Student: The target is phosphoribosylformylglycinamidine synthase subunit PurS, from Bacilli: MYKVKVFVTLKESVVDPQGSAATKALQNTEFPEVQDVRVGKYIELSFEKSNKDIEEAVHDICRNLLVNTVVEDYRFDIEEVGAE

The starting minibinder is: SKIIERRLPSDMTQEDVKNFLRQNGIPYIEDDGVVTFIIYLDKYELILMVDKNGNVVVEVNKEEGAERAVDALFKIMRIYKDQQ

Predicted starting complex, target first:
Amino acid sequence: MYKVKVFVTLKESVVDPQGSAATKALQNTEFPEVQDVRVGKYIELSFEKSNKDIEEAVHDICRNLLVNTVVEDYRFDIEEVGAE
Amino acid sequence: SKIIERRLPSDMTQEDVKNFLRQNGIPYIEDDGVVTFIIYLDKYELILMVDKNGNVVVEVNKEEGAERAVDALFKIMRIYKDQQ
Repeated sequence: MYKVKVFVTLKESVVDPQGSAATKALQNTEFPEVQDVRVGKYIELSFEKSNKDIEEAVHDICRNLLVNTVVEDYRFDIEEVGAE
Repeated sequence: SKIIERRLPSDMTQEDVKNFLRQNGIPYIEDDGVVTFIIYLDKYELILMVDKNGNVVVEVNKEEGAERAVDALFKIMRIYKDQQ
């Protein structure tokens, strides 16, 4: 079985008002060194092993279902778990 | 990556965390009483898992400075709670 961790963020060119407000608030307190806070999505997928190319399958799911690629970037890590 | 274990402050509950997430449009997963979400802070990717008893596990993608990044994240949640 494969466990896939998908990390979704807004593109840097996209305004993130919640992140910007959080950054400013932190900078005005005990964390002046913080430069950027962004909100995002974290998604876990589970796959049974198959003949398919899992990286290509995850890219397809991200592009078509999980991620709005106009305004978001993504990356993922694939981990093989439970070899039984 | 680094795992950091914390507790919510004594006056903050898992429901307060969910309210923070909902009010700021931050996506989260809730499964078996555990709330999971991600915040990006500078180079840090912070995955938080908060249970019903106020136990918090944070997975951080970098070891150096991880404790301070987690502190900043808790400060963000505190700031938003106090503004309510």

All structures and binding effects discussed here are computed, not measured.

What happens when the binder takes the replacements L41H and I76K?

Tutor: The pair is predicted to destabilize the complex. In the starting design, L41 on strand 3 rests against target V34 and V37, while I76 on helix 2 meets target A22, L26 and V37. The variant has no reliable placement. Polar side chains probably suit this greasy patch poorly, though neither replacement can be blamed alone. The start remains the template, our running best.

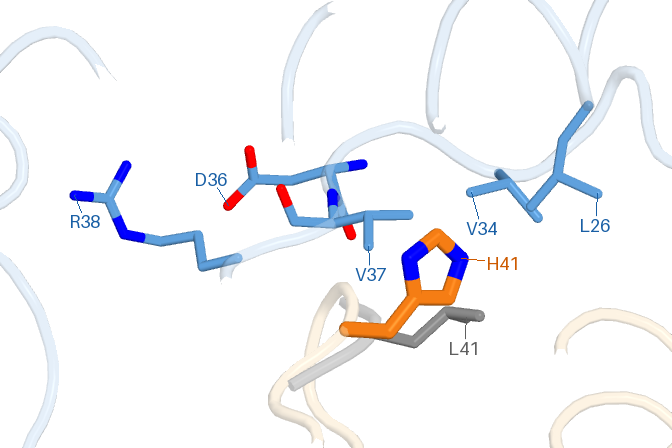
L41H overlaid on the template's pose, with the old side chain gray, the new one orange and target L26, V34 and V37 blue. Throughout, dashed lines are the polar contacts of just the one model drawn; some don't hold up in repeat predictions, and the text doesn't count them.

Student: What about N24M with D42N?

Tutor: Predicted binding is weaker. Binder N24, on helix 1, only grazes target Q18, whereas loop residue D42 hydrogen-bonds to the backbone of target Q35 and D36. The variant's position is too uncertain to show what changes or which replacement matters.

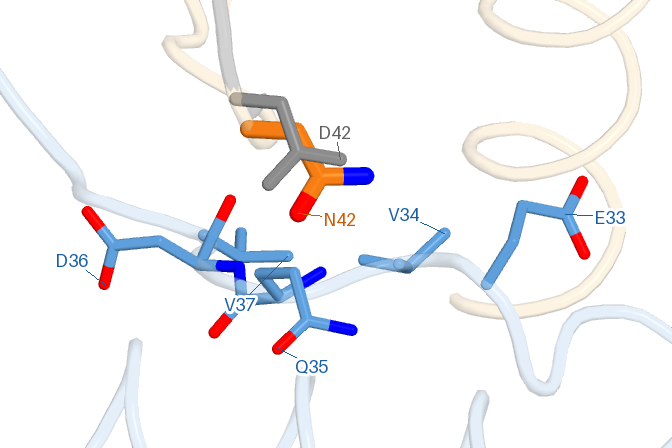
D42N overlaid on the template's pose, beside target V34, Q35 and D36.

Student: And I79V alone?

Tutor: It underperforms in silico. Binder I79, on helix 2, leans on target A25. Valine is one carbon smaller and may struggle to reach that small side chain, but there is no dependable model of the new complex to check this against.

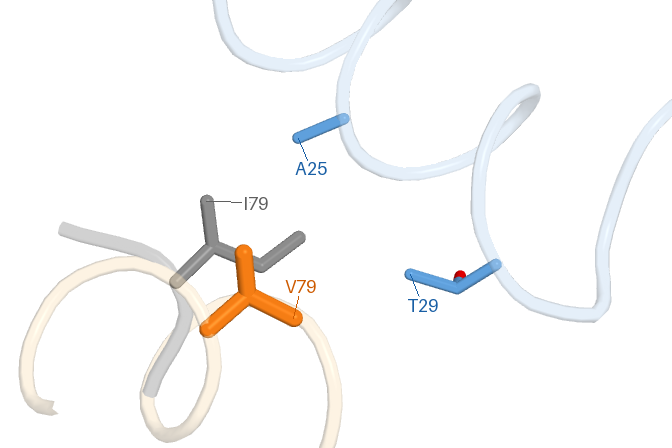
I79V near target A25 and T29.

Student: How do D71E and K75M fare?

Tutor: Predicted binding is about the same, so the template stays. Both sit on helix 2. E71 keeps the contact with target F31. M75 still lies against target L26, E30 and F31, but gives up T29 and the salt bridge to E30. Much of lysine's contribution here may come from its hydrocarbon stem, which methionine can imitate.

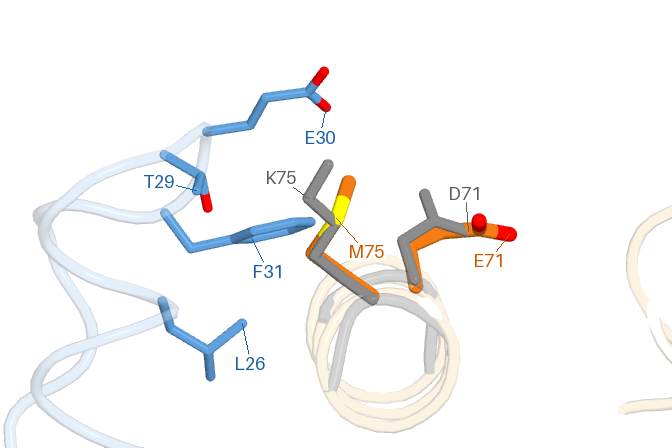
K75M and D71E with target L26, T29, E30 and F31.

Student: The next step combines L41P and D42G.

Tutor: That is predicted to destabilize the complex, and the binder cannot be placed with confidence. The original pair touches target V34 and V37 and bonds backbone to backbone with target D36. Proline lacks a backbone NH and glycine adds flexibility, so either could unsettle the end of strand 3.

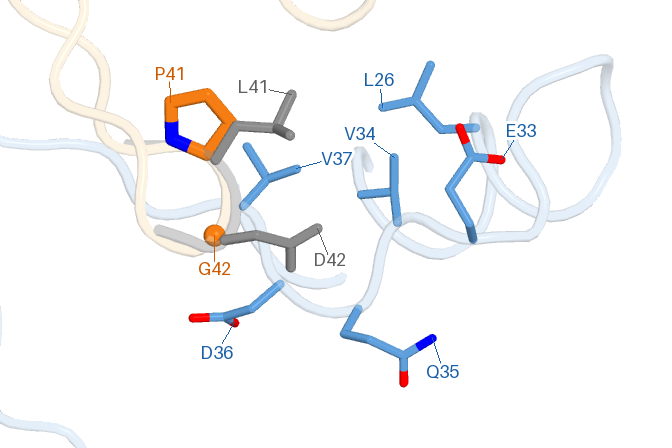
D42G and L41P overlaid on the template's pose, near target V34, Q35, D36 and V37.

Student: What does I47L do?

Tutor: It outperforms the template by a wide margin in silico and is carried forward. On strand 4, I47 contacts target F7 and Y42, while L47 contacts only Y42 in this model. The contacts do not explain the gain. Leucine branches farther from the backbone, which may fit this aromatic surface better.

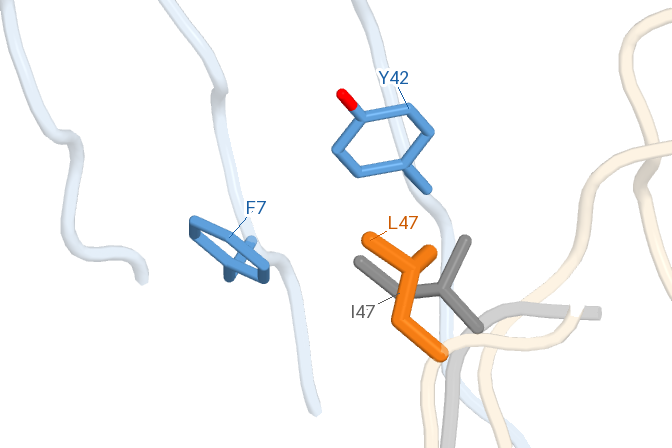
I47L beside target F7 and Y42.

Student: And D42S on that template?

Tutor: Predicted binding is much weaker. Serine keeps a hydrogen bond to target Q35 and the backbone pairing with D36, but loses the side-chain bond to D36 and the packing against V34 and Q35. Elsewhere, binder N24 gains a hydrogen bond to target Q18, and binder K75 stops packing against target E30. Serine seems too short to engage the target loop fully.

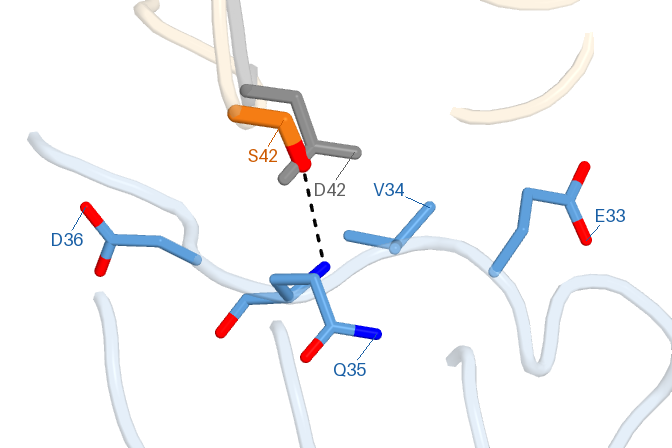
D42S with target E33, V34, Q35 and D36.

Student: What about N24L and R68K?

Tutor: They perform about level with the template in silico and are not kept. L24 makes fuller contact with target Q18. On helix 2, R68 bonds to the backbone of target E30, lies against F31 and forms a salt bridge with E33, whereas K68 merely brushes F31. Binder I39 also picks up target V37, and binder Y80 takes over from I76 at target A22. Gains and losses may cancel.

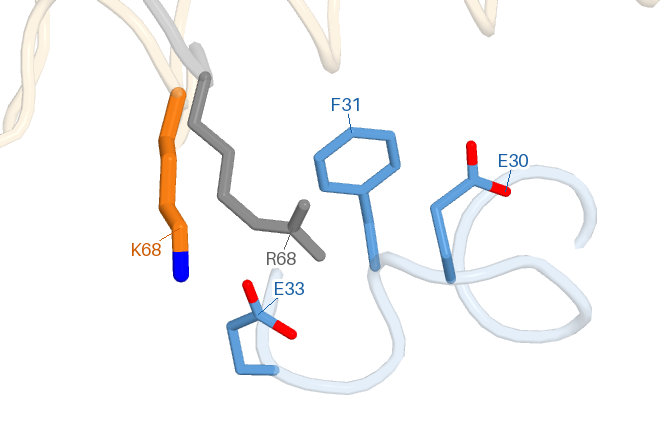
R68K near target E30, F31 and E33.

Student: Suppose D42N comes with A72G.

Tutor: The pair is predicted to destabilize the complex greatly, with no trustworthy bound arrangement. In the template, D42 holds the target loop at Q35 and D36, and A72 touches target F31. Glycine removes a methyl group and may loosen helix 2, but this step cannot separate the two effects.

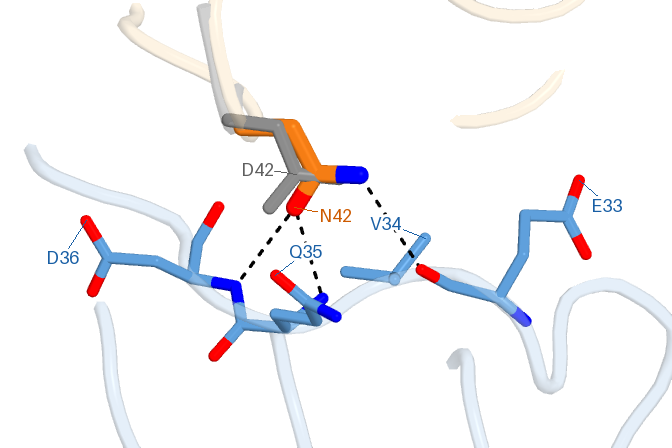
D42N beside target E33, V34, Q35 and D36.

Student: How about Y40E?

Tutor: It underperforms badly in silico. Binder Y40, on strand 3, spreads over target V8, T9, R38 and G40 and pairs with the backbone of R38. Where the variant sits is unclear. Losing the broad ring probably costs more than any attraction between glutamate and that arginine returns.

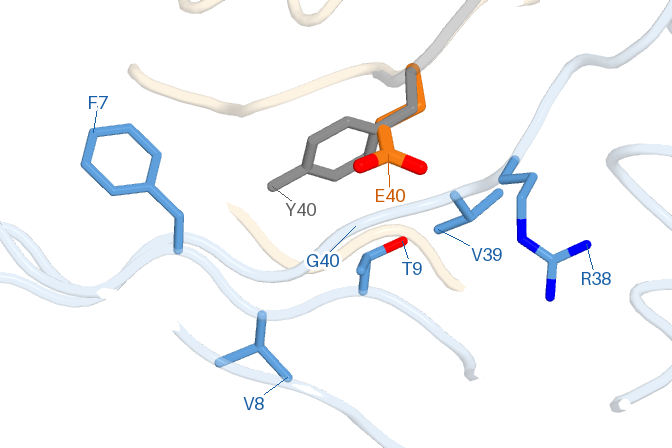
Y40E overlaid on the template's pose, with target V8, T9, R38 and G40.

Student: What comes of L41I with I76L?

Tutor: Predicted binding is stronger, and both enter the template. I41 keeps target V34, and L76 keeps target A22 and L26. Both let go of target V37, which binder I39 now contacts, while binder E45 gains target F7. These reshaped hydrophobic side chains may let the interface settle more snugly, though neither can take the credit alone.

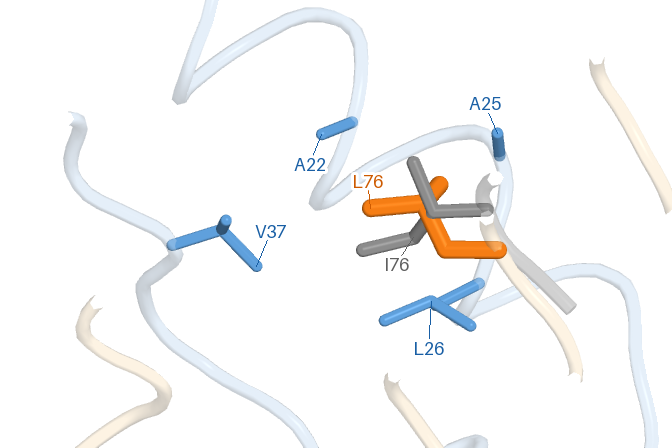
I76L among target A22, A25, L26 and V37.

Student: And D42F with Y80I?

Tutor: Predicted binding is far weaker. F42 touches target Q35 and retains the backbone pairing with D36, but loses V34, and its ring cannot make aspartate's hydrogen bonds. On helix 2, Y80 only skims target A21 and A22, and I80 makes no lasting contact. That points to position 42 as the likelier cause.

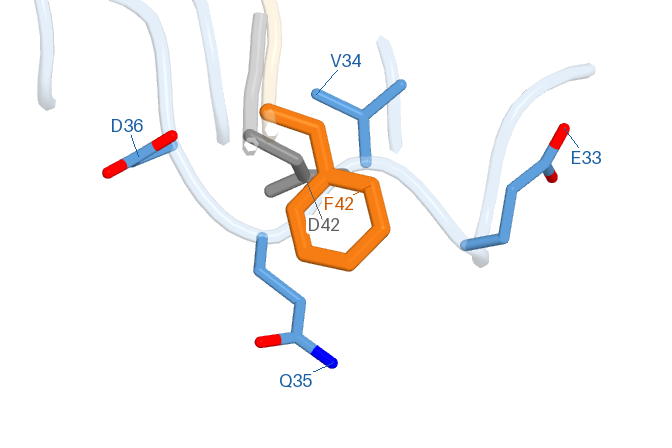
D42F with target E33, V34, Q35 and D36.

Student: What about N24S and E45W?

Tutor: They underperform in silico. S24, like the asparagine, hardly reaches target Q18 and V39. On strand 4, W45 lies against target R75, but glutamate's salt bridge to it and contact with target F7 are gone. A complementary charge appears more useful here than bulk.

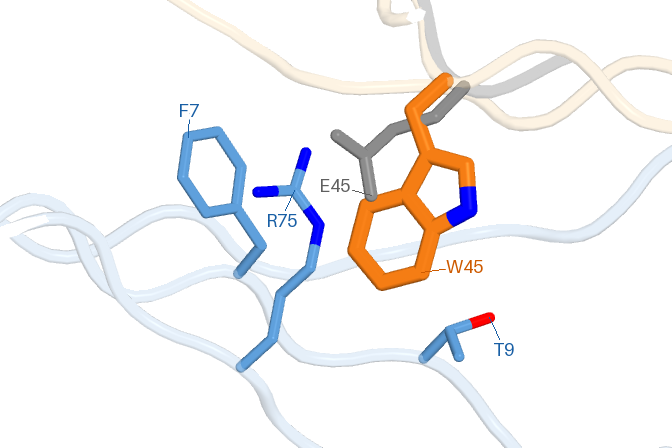
E45W near target F7, T9 and R75.

Student: How does P27E with L47V compare?

Tutor: It is predicted to destabilize the complex. Binder loop position 27 touches target K41 either way, and glutamate gains no salt bridge. V47 contacts target F7 in place of Y42, and binder Y40 loses target G40. Valine's smaller size or the loss of proline's rigidity could be responsible.

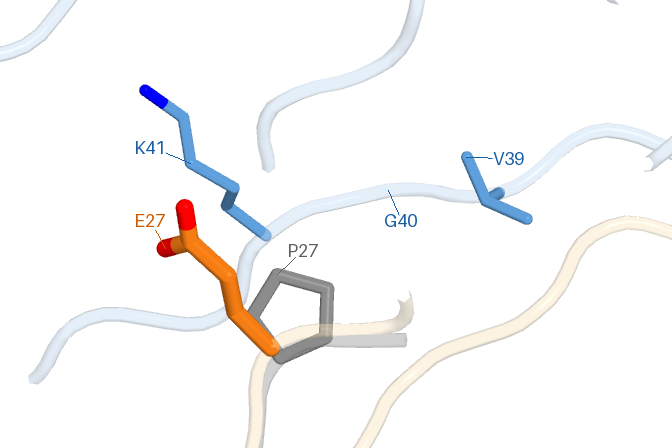
P27E beside target V39, G40 and K41.

Student: And T36Y?

Tutor: Predicted binding is essentially unchanged, so threonine stays. Either side chain at this strand 3 position rests on target Y42, and the larger ring finds no additional partner.

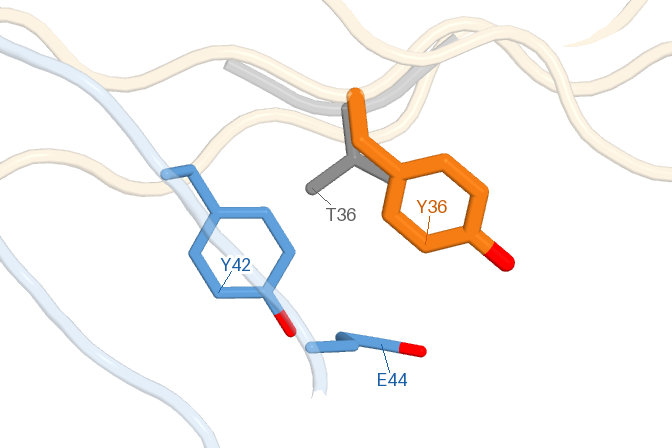
T36Y near target Y42 and E44.

Student: What if D42G accompanies R68K?

Tutor: The pair underperforms severely in silico. G42 retains only the backbone pairing with target D36. K68 keeps target F31 and the salt bridge to E33, but loses the hydrogen bond to E30. Since R68K was tolerated alongside N24L, the missing side chain at 42 is the stronger suspect.

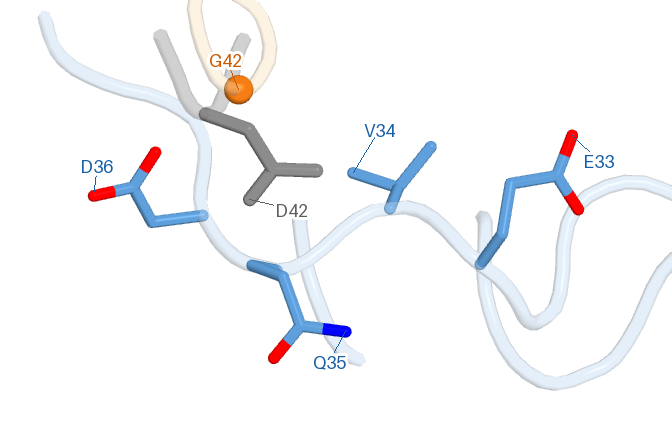
D42G with target E33, V34, Q35 and D36.

Student: How about D71A with L76R?

Tutor: Predicted binding is much weaker, and no convincing docked structure emerges. In the template, D71 touches target F31, and L76 sits against target A22 and L26. Arginine would push a charge into that nonpolar patch, as lysine would in the first step. That is a plausible cause, though both came with another replacement.

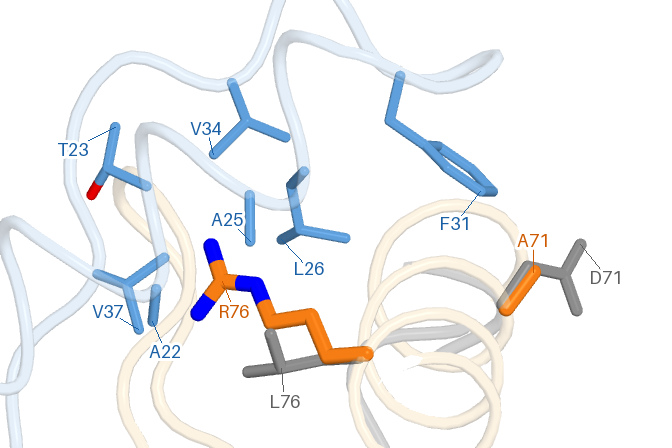
L76R and D71A overlaid on the template's pose, near target A22, L26, F31 and V37.

Student: What do N24M and I38L do together?

Tutor: They are predicted to stabilize the complex substantially, and both join the template. M24 trades faint contacts with target Q18 and V39 for packing against A22. On strand 3, L38 keeps target F7, G40 and Y42, loses K41, and adds a backbone hydrogen bond with G40. Extra hydrophobic contact and closer strand pairing may both help, but their shares are unknown.

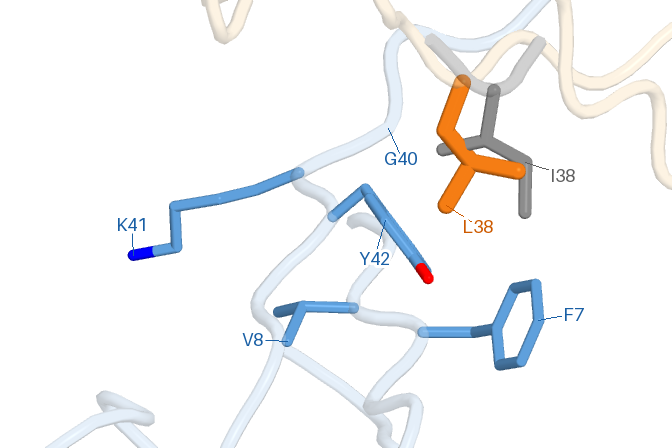
I38L among target F7, G40, K41 and Y42.

Student: And D42N with R68K?

Tutor: They roughly match the template in silico and are not adopted. N42 keeps target V34 and hydrogen-bonds to the backbone of E33, Q35 and D36, while K68 only grazes target F31 and E33. Binder I41 gains target V37, binder K43 forms a salt bridge with target E12, and binder Y40 stops packing against target R38. Asparagine can apparently stand in for aspartate here, although its earlier pairings suggest that context matters.

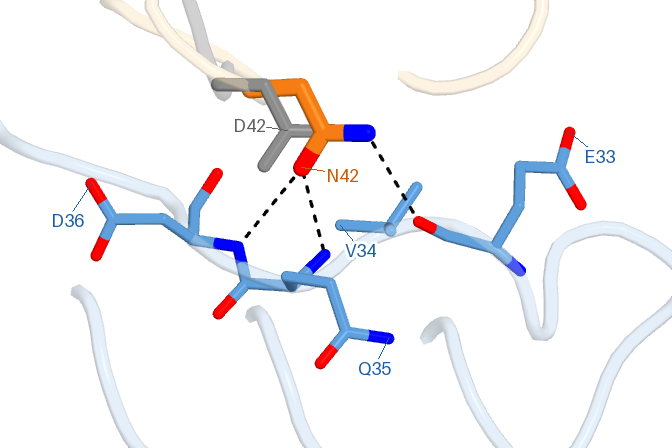
D42N near target E33, V34, Q35 and D36.

Student: Which design comes out best overall?

Tutor: The one carrying N24M, I38L, L41I, I47L and I76L. It far outperforms the start in silico, and its interface is modelled with confidence. Its sequence is: SKIIERRLPSDMTQEDVKNFLRQMGIPYIEDDGVVTFLIYIDKYELLLMVDKNGNVVVEVNKEEGAERAVDALFKLMRIYKDQQ

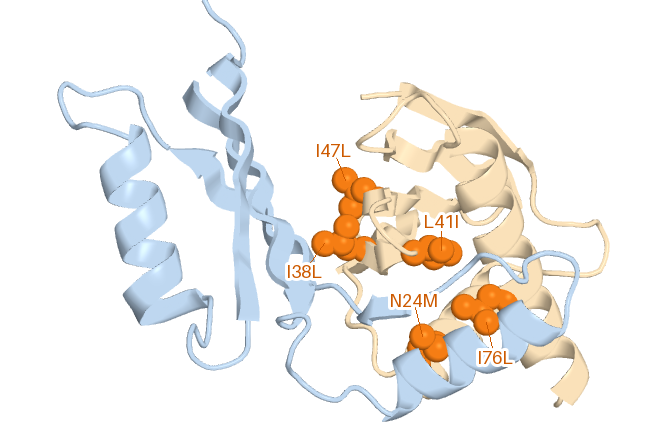
The whole final complex, with the target pale blue, the binder pale orange and side chains that differ from the start as orange spheres.

Student: So what does this target want from a binder?

Tutor: The predictions favor backbone pairing along the target's strand, with binder positions 38, 40 and 42 bonded to target G40, R38 and D36. They prefer tyrosine's broad ring at 40, and at 42 a side chain that both packs and hydrogen-bonds against the target loop: aspartate, or in some settings asparagine.

Around this, they favor well-fitted hydrophobic side chains. Binder L38 and L47 cover target F7 and Y42, with leucine at 47 the only gain traced to a single replacement. Binder I41 meets target V34, and binder M24, L76 and I79 cover the target helix at A22, A25 and L26. Binder E45 supplies a countercharge for target R75, while binder positions 36, 68, 71 and 75 tolerate some variation.

The predictions argue against serine at 42, glutamate at 40 and valine at 79. Less directly, from paired replacements, they also disfavor glycine or phenylalanine at 42, histidine or proline at 41, tryptophan at 45, glycine at 72 and a positive charge at 76.